Mutating a nanobody against a Pseudomonas DUF218 protein

The target is a DUF218 domain-containing protein from Pseudomonas, possibly just one domain of it: MHSDSVTALVTQLFGADVLVPVDALIIMGSPHHIDEIAQAANIIIQITKPRVIIPSGYQGEAEALAHACIKRGAPAERFVLEQQARHTEENVRYSLALVNNLPGKQRVGYVCKNYASLRCRLTFERYRNGHECYGFTVNLFEEALEDFQRNPLFKQKLAGELKKVLNYSARGWIAPIPPNAAYTRADIEQLYGALAASQETLPIALR

The starting nanobody, numbered sequentially along its chain, is: EVQLVESGGGVVQPGGSLRLSCVASRISVRSSQMAWYRQTPGNQRDWLATIFPSGGLAYADSVKGRFTVSRDNAKNTVYLQMNSLRPEDTALYYCRDKQQGYWGQGTLVTVSS

The predicted pose of the binder on its target:
Amino acid sequence: MHSDSVTALVTQLFGADVLVPVDALIIMGSPHHIDEIAQAANIIIQITKPRVIIPSGYQGEAEALAHACIKRGAPAERFVLEQQARHTEENVRYSLALVNNLPGKQRVGYVCKNYASLRCRLTFERYRNGHECYGFTVNLFEEALEDFQRNPLFKQKLAGELKKVLNYSARGWIAPIPPNAAYTRADIEQLYGALAASQETLPIALR
Amino acid sequence: EVQLVESGGGVVQPGGSLRLSCVASRISVRSSQMAWYRQTPGNQRDWLATIFPSGGLAYADSVKGRFTVSRDNAKNTVYLQMNSLRPEDTALYYCRDKQQGYWGQGTLVTVSS
Repeated sequence: MHSDSVTALVTQLFGADVLVPVDALIIMGSPHHIDEIAQAANIIIQITKPRVIIPSGYQGEAEALAHACIKRGAPAERFVLEQQARHTEENVRYSLALVNNLPGKQRVGYVCKNYASLRCRLTFERYRNGHECYGFTVNLFEEALEDFQRNPLFKQKLAGELKKVLNYSARGWIAPIPPNAAYTRADIEQLYGALAASQETLPIALR
Repeated sequence: EVQLVESGGGVVQPGGSLRLSCVASRISVRSSQMAWYRQTPGNQRDWLATIFPSGGLAYADSVKGRFTVSRDNAKNTVYLQMNSLRPEDTALYYCRDKQQGYWGQGTLVTVSS
């Protein structure tokens, strides 16, 4: 697979949706980078104007995200914590359960790290229950997504996410690739092979 | 089922104080995001304050500095201390479990001379 084709496919697979108004915004939890995530989330809140903001994650992650956003001016009254989720599938399922308490079908935005966006999108598709879901991303690397090949750790994260998507899809843990997608499972397999081969120079302990 | 019971409402003169209580059952206030709201006739319920599981607090601008939220985890109770009350604070006051969406029945506060 050519380097230009690799970059194009990564950008397609892990890209963000255009910021549009939403009814609810889910912020995927992280044990790290709370301030960076909150900064990005506050910009998204200002543009998408959600009525309900759901930071999601156990071990204090949800509350830490809420406090970091509120400190930066986010409207405190709109926050509803999801505090039980231990991983992405639970983040999605438990947060959508809170959204399902609202009347009718909702426009639901979610904020995740750019390298996790494919897995998040397929997980939301599995559980969205008729809601319209929109993926927004945070970049925690110096390099933009299209420049990911310059950063071995960024490349390692993307390769790891592709492996998770292939494994989870095979087990039915996430939604299958939509029939009308511009990419196939074979494209993901080929991309994973290309990225994993370039990881040969990294020590296993650093992966 | 979750039950929230507010109390402590009454009639008070402007400048006065009241303390509202919200006793919870079948949830723990220690681990819950609890909030206070108020409602005047013909209007939506207005958010006033939140106490987070860690004990963190947030207040609406209209009550900041005058109202204080606290809780007693042993009594499973959330409090709203209201000081420097004004006629516009007259309302039905509710506590809420924000995560599960439960409301109490409300307690009436009337501020009049």

All structures and binding effects here are computed, and however plausible, none has been measured.

1. What does S31→D + P53→Y do to the starting nanobody? Predicted affinity falls steeply. Originally, the backbone of S31 in CDR1 hydrogen-bonds to target Q83, and P53 in CDR2 rests against target L81. The variant has no reliable pose. The added charge, the bulky ring or the loss of proline's rigidity could be responsible, and the starting design remains the parent sequence.

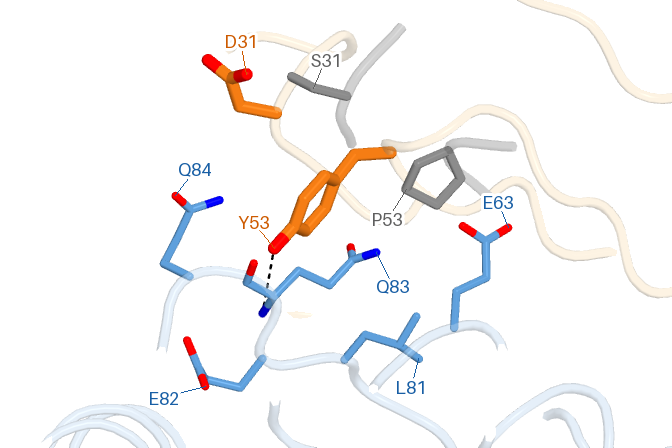
S31→D + P53→Y near target E63, L81 and Q83, with old side chains gray, new ones orange and target residues blue. In every panel, a dashed line is a polar contact in that particular model; a bond that most other predictions lack is treated as absent in the text.

2. How does F52→L + Q99→L fare? The pair is predicted to diminish binding greatly and is dropped. F52 in CDR2 lies against target E63, H67, I70 and L81, while Q99 in CDR3 only grazes V80, L81, Q83 and L98. The variant cannot be placed with confidence. Leucine may cover less surface than the ring did, but either mutation could be the cause.

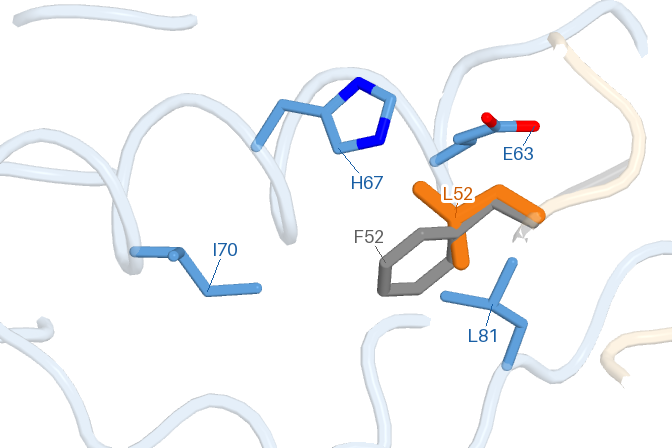
F52→L, overlaid on the earlier pose, with target E63, H67, I70 and L81.

3. What about Q99→N alone? Predicted affinity falls sharply, so the parent sequence stands. Asparagine keeps the amide but is one carbon shorter, and no dependable pose emerges. Glutamine's faint contacts with the target loop around L81 do not explain so large an effect.

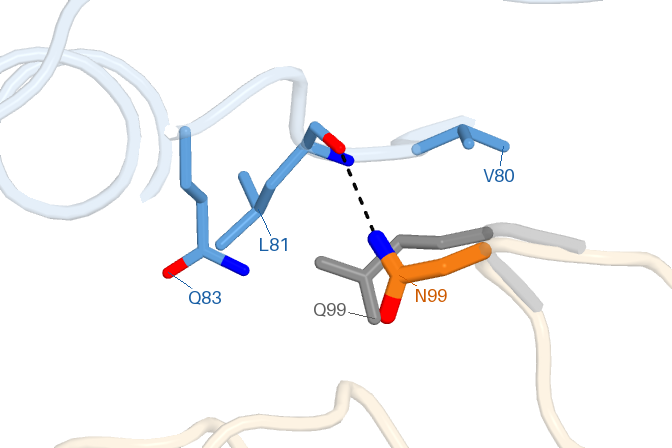
Q99→N beside target V80, L81 and Q83.

4. What follows from F52→W? A large loss of binding is predicted, and phenylalanine stays. Tryptophan is also aromatic, yet it leaves the nanobody without a convincing pose. The space between target L81 and the helix bearing E63, H67 and I70 may suit a single ring better than a fused pair.

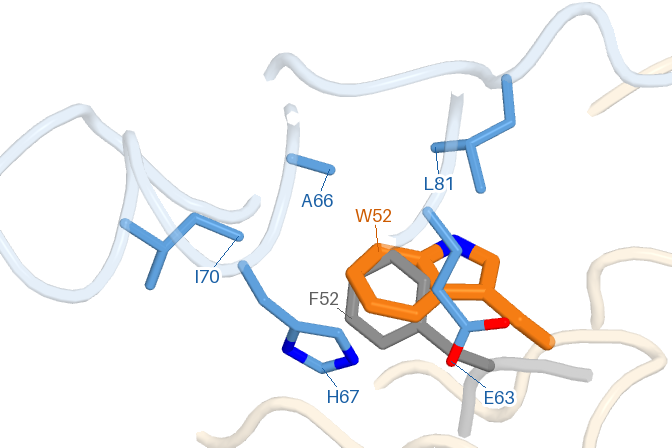
F52→W among target E63, A66, H67, I70 and L81.

5. How does the design respond to Q33→N + F52→L? Predicted affinity falls a long way, and neither is kept. Q33 in CDR1 hydrogen-bonds to the backbone of target F79 and L81, which a shorter amide might not reach. With no trustworthy pose, and the F52 ring removed too, that remains a guess.

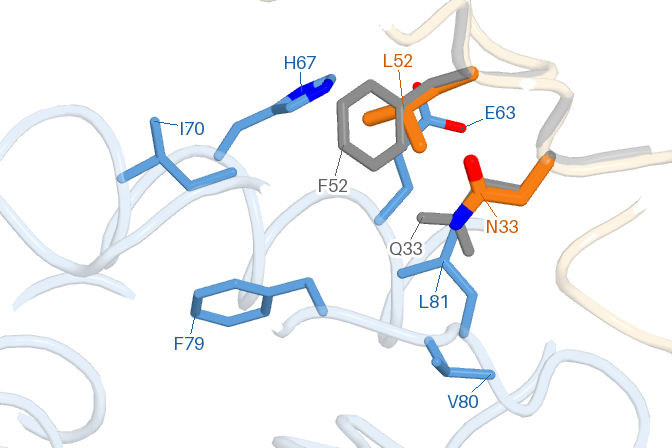
Q33→N + F52→L, overlaid on the earlier pose, with target E63, H67, I70, F79 and L81.

6. And Q33→I + F52→Y? These are predicted to diminish binding severely and are discarded. Isoleucine's side chain cannot make the hydrogen bonds of Q33, and tyrosine adds a hydroxyl to a ring lying against target I70 and L81. The pose is too uncertain to show which matters.

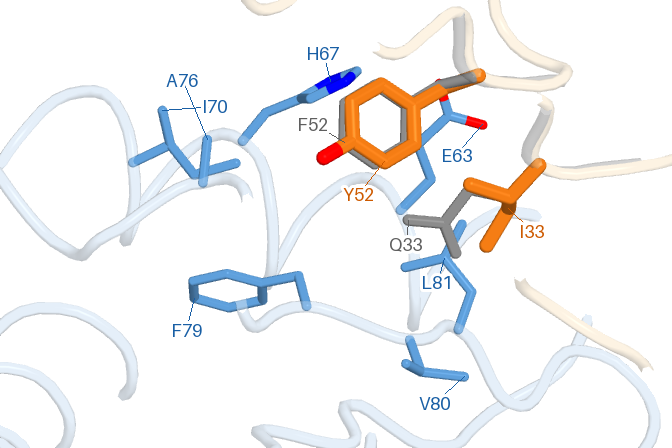
Q33→I + F52→Y, overlaid on the earlier pose, with target H67, I70, F79 and L81.

7. What is the effect of A58→G in CDR2? Predicted affinity falls heavily, leaving the starting design in place. A58 only brushes target A76, so its contact hardly explains why the variant lacks a credible pose. Glycine may loosen the nanobody's own backbone here.

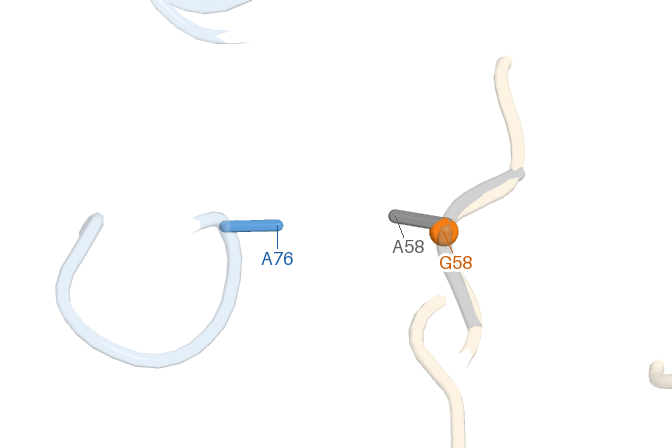
A58→G next to target A76.

8. What comes of S31→N + S54→G? Predicted affinity rises, and this variant becomes the parent sequence. N31 gives up the backbone hydrogen bond to target Q83 and just skims that residue. In CDR2, G54 keeps the backbone bond to target E63 but loses the one from serine's hydroxyl. Meanwhile, binder P53 settles against Q83, and binder Q99 gains a hydrogen bond to the backbone of L81. The loops may be seated better, though this trial cannot credit either mutation alone.

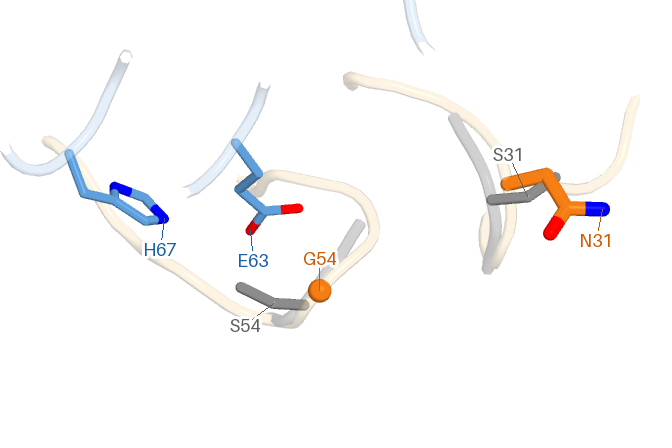
S31→N + S54→G, shown with target E63 and H67.

9. How does Q99→N behave in this background? It is predicted to diminish binding drastically, and Q99 is retained. Glutamine's hydrogen bond to the backbone of target L81 gives way to an unreliable pose. Reach may matter, but the same mutation was as costly in trial 3, where that bond was absent, so the bond cannot be the whole explanation.

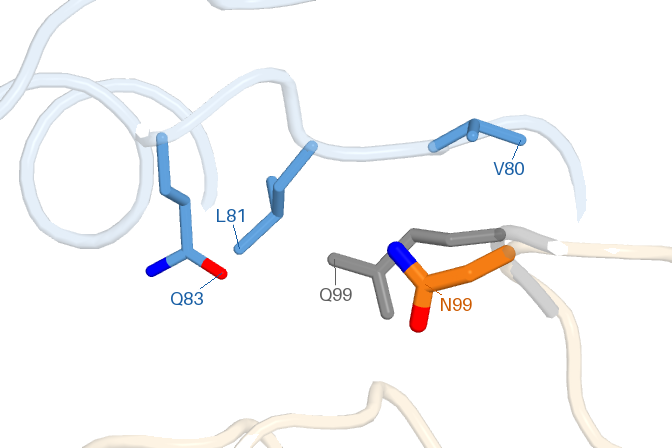
Q99→N with target V80, L81 and Q83.

10. What if G54→S is made, with N31 left in place? Predicted affinity falls, so glycine stays. Serine preserves the backbone hydrogen bond to target E63 and restores the side-chain one, to no net benefit. This isolates glycine as the preferred residue of the two, perhaps because it lets CDR2 turn with less strain.

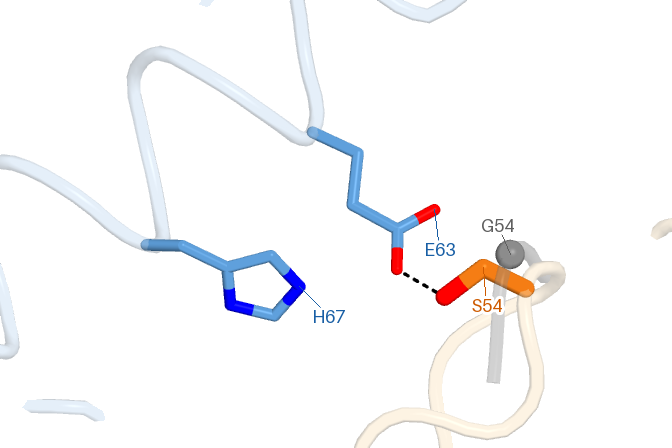
G54→S beside target E63 and H67.

11. Where does G56→L + K98→M lead? The pair is predicted to boost binding and is carried forward. G56 in CDR2 had scant contact with target E63 and H67, whereas L56 leans on H67 and bonds to E63 through its backbone. Binder F52 loses its packing against H67. In CDR3, K98 had been hydrogen-bonded to the backbone of target E77, while M98 only grazes E77, F79 and V80. Covering the helix with leucine is a plausible source of the gain, but the two effects are not separated.

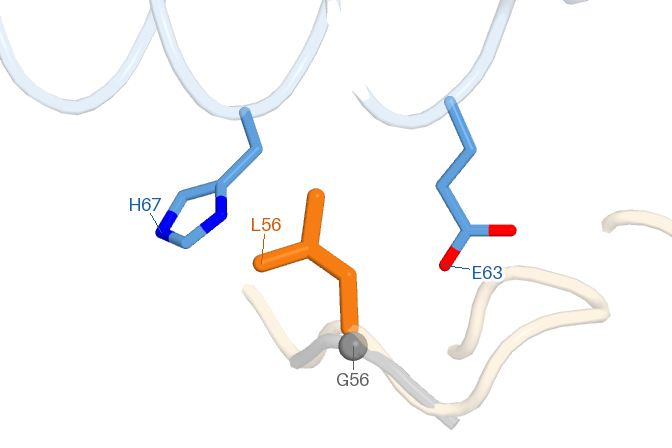
G56→L with target E63 and H67.

12. What happens with P53→L? Predicted affinity falls markedly, and proline is kept. In this parent sequence, P53 makes only light contact with target E63, L81 and Q83. Leucine presses against Q83, but neighbouring binder F52 loses its packing against E63. Proline's rigid ring may hold CDR2 in shape, which would also fit trial 1.

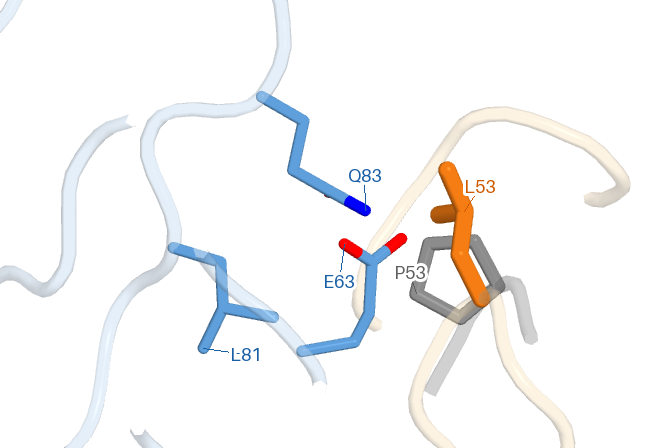
P53→L near target E63, L81 and Q83.

13. How does L56→F compare? Predicted affinity rises, making this the new parent sequence. Leucine lay against target H67, and phenylalanine spans both H67 and I70, although the backbone hydrogen bond to E63 disappears. Binder P53 now rests on target L81, while Q99 loses its bond to that residue's backbone. A broad, flat ring over the histidine and isoleucine seems to outweigh the lost polar contacts.

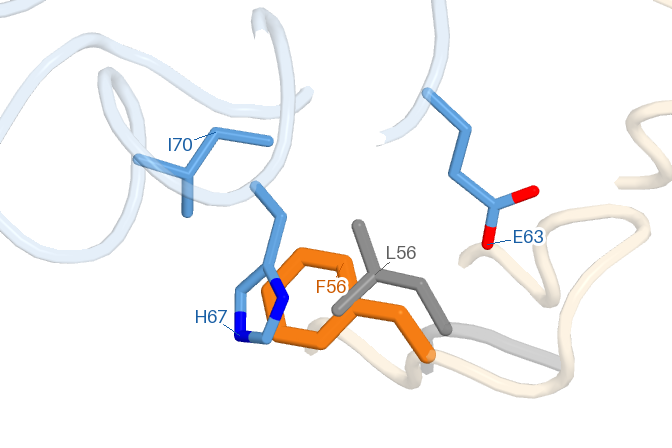
L56→F with target E63, H67 and I70.

14. What does F56→T + M98→L bring? It is predicted to diminish binding and is set aside. T56 hydrogen-bonds to target E63 through backbone and side chain and nestles against E63 and H67, but lacks the ring's packing on I70. Binder G55 adds a backbone bond to E63, and P53 slips from L81. L98, like methionine, is marginal, brushing target F79 and V80. Losing the ring is the likelier cause, though it is not isolated here.

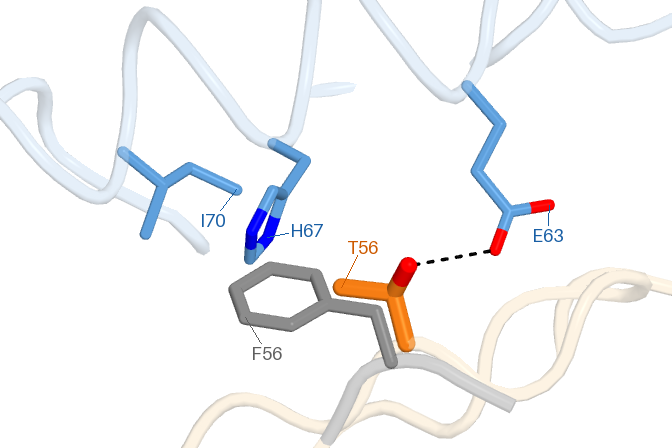
F56→T with target E63, H67 and I70.

15. What is the result of F52→Y + A58→Y? Predicted affinity falls substantially, and both are rejected. Y52 retains the packing on target E63 and L81 but trades I70 for A66. Where alanine only skimmed A76, Y58 lies against A76 and I70 and hydrogen-bonds to H67. Binder F56 shifts from I70 toward E63, and P53 loses its hold on L81. The tyrosines may crowd the existing rings out of position, although neither can be blamed separately.

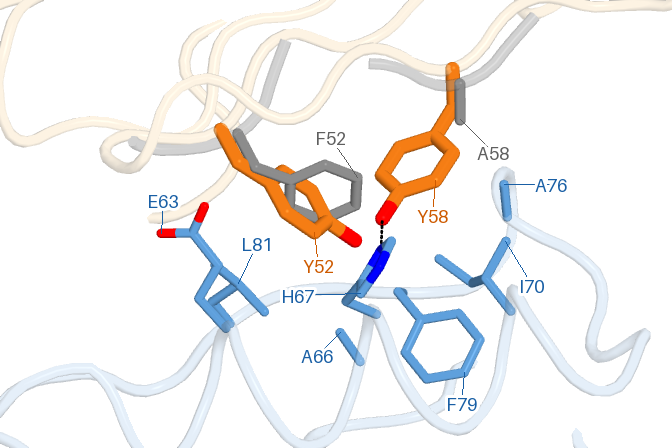
F52→Y + A58→Y among target E63, A66, H67, I70, A76 and L81.

16. What does F56→S do by itself? Predicted affinity falls, so F56 remains. Serine exchanges the ring's packing on target H67 and I70 for backbone and side-chain hydrogen bonds to E63. Binder P53 meets Q83, and Q99 regains its bond to the backbone of L81. As in trial 14, this suggests that polar contacts here do not make up for uncovering the helix.

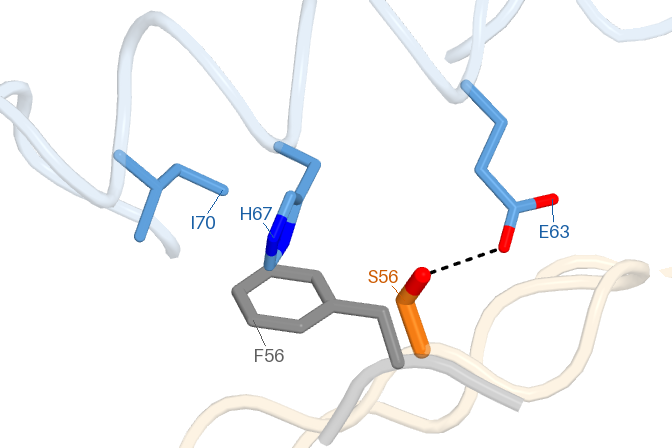
F56→S with target E63, H67 and I70.

The best design overall comes from trial 13 and carries S31→N + S54→G + G56→F + K98→M. Its modelled interface is confident, and its predicted affinity is far above that of the start: EVQLVESGGGVVQPGGSLRLSCVASRISVRNSQMAWYRQTPGNQRDWLATIFPGGFLAYADSVKGRFTVSRDNAKNTVYLQMNSLRPEDTALYYCRDMQQGYWGQGTLVTVSS

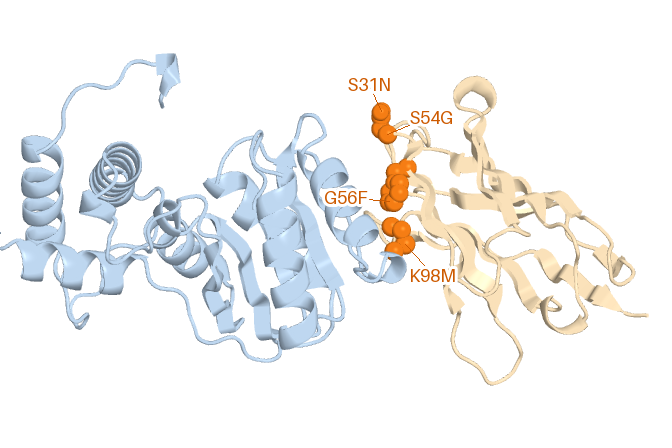
The final complex, with the target pale blue, the nanobody pale orange and side chains that differ from the start as orange spheres.

So what does this target want from a binder? The predictions favor nonpolar cover over its helical residues and hydrogen bonds along its adjoining loop. Binder F52 lies against target E63, I70 and L81, and F56 covers H67 and I70, with phenylalanine the best residue tried at both positions. Between them, rigid P53 rests on L81, and G54 offers E63 a backbone hydrogen bond.

Along the target loop, binder Q33 bonds to the backbone of F79 and L81, and in the final model the backbone of N31 bonds to Q83. Framework W47, never mutated, sits against target A76 and E77. The predictions also favor keeping A58 and Q99, despite their modest contacts. N31 and M98 arrived with other mutations and Q33 was changed only in pairs, so their individual worth is uncertain.

The changes to avoid, on these predictions, are tryptophan at 52, leucine at 53, glycine at 58, asparagine at 99 and the paired tyrosines at 52 and 58. Small hydroxyl side chains at 54 or 56 are also disfavored: they add hydrogen bonds to target E63, yet predicted affinity falls.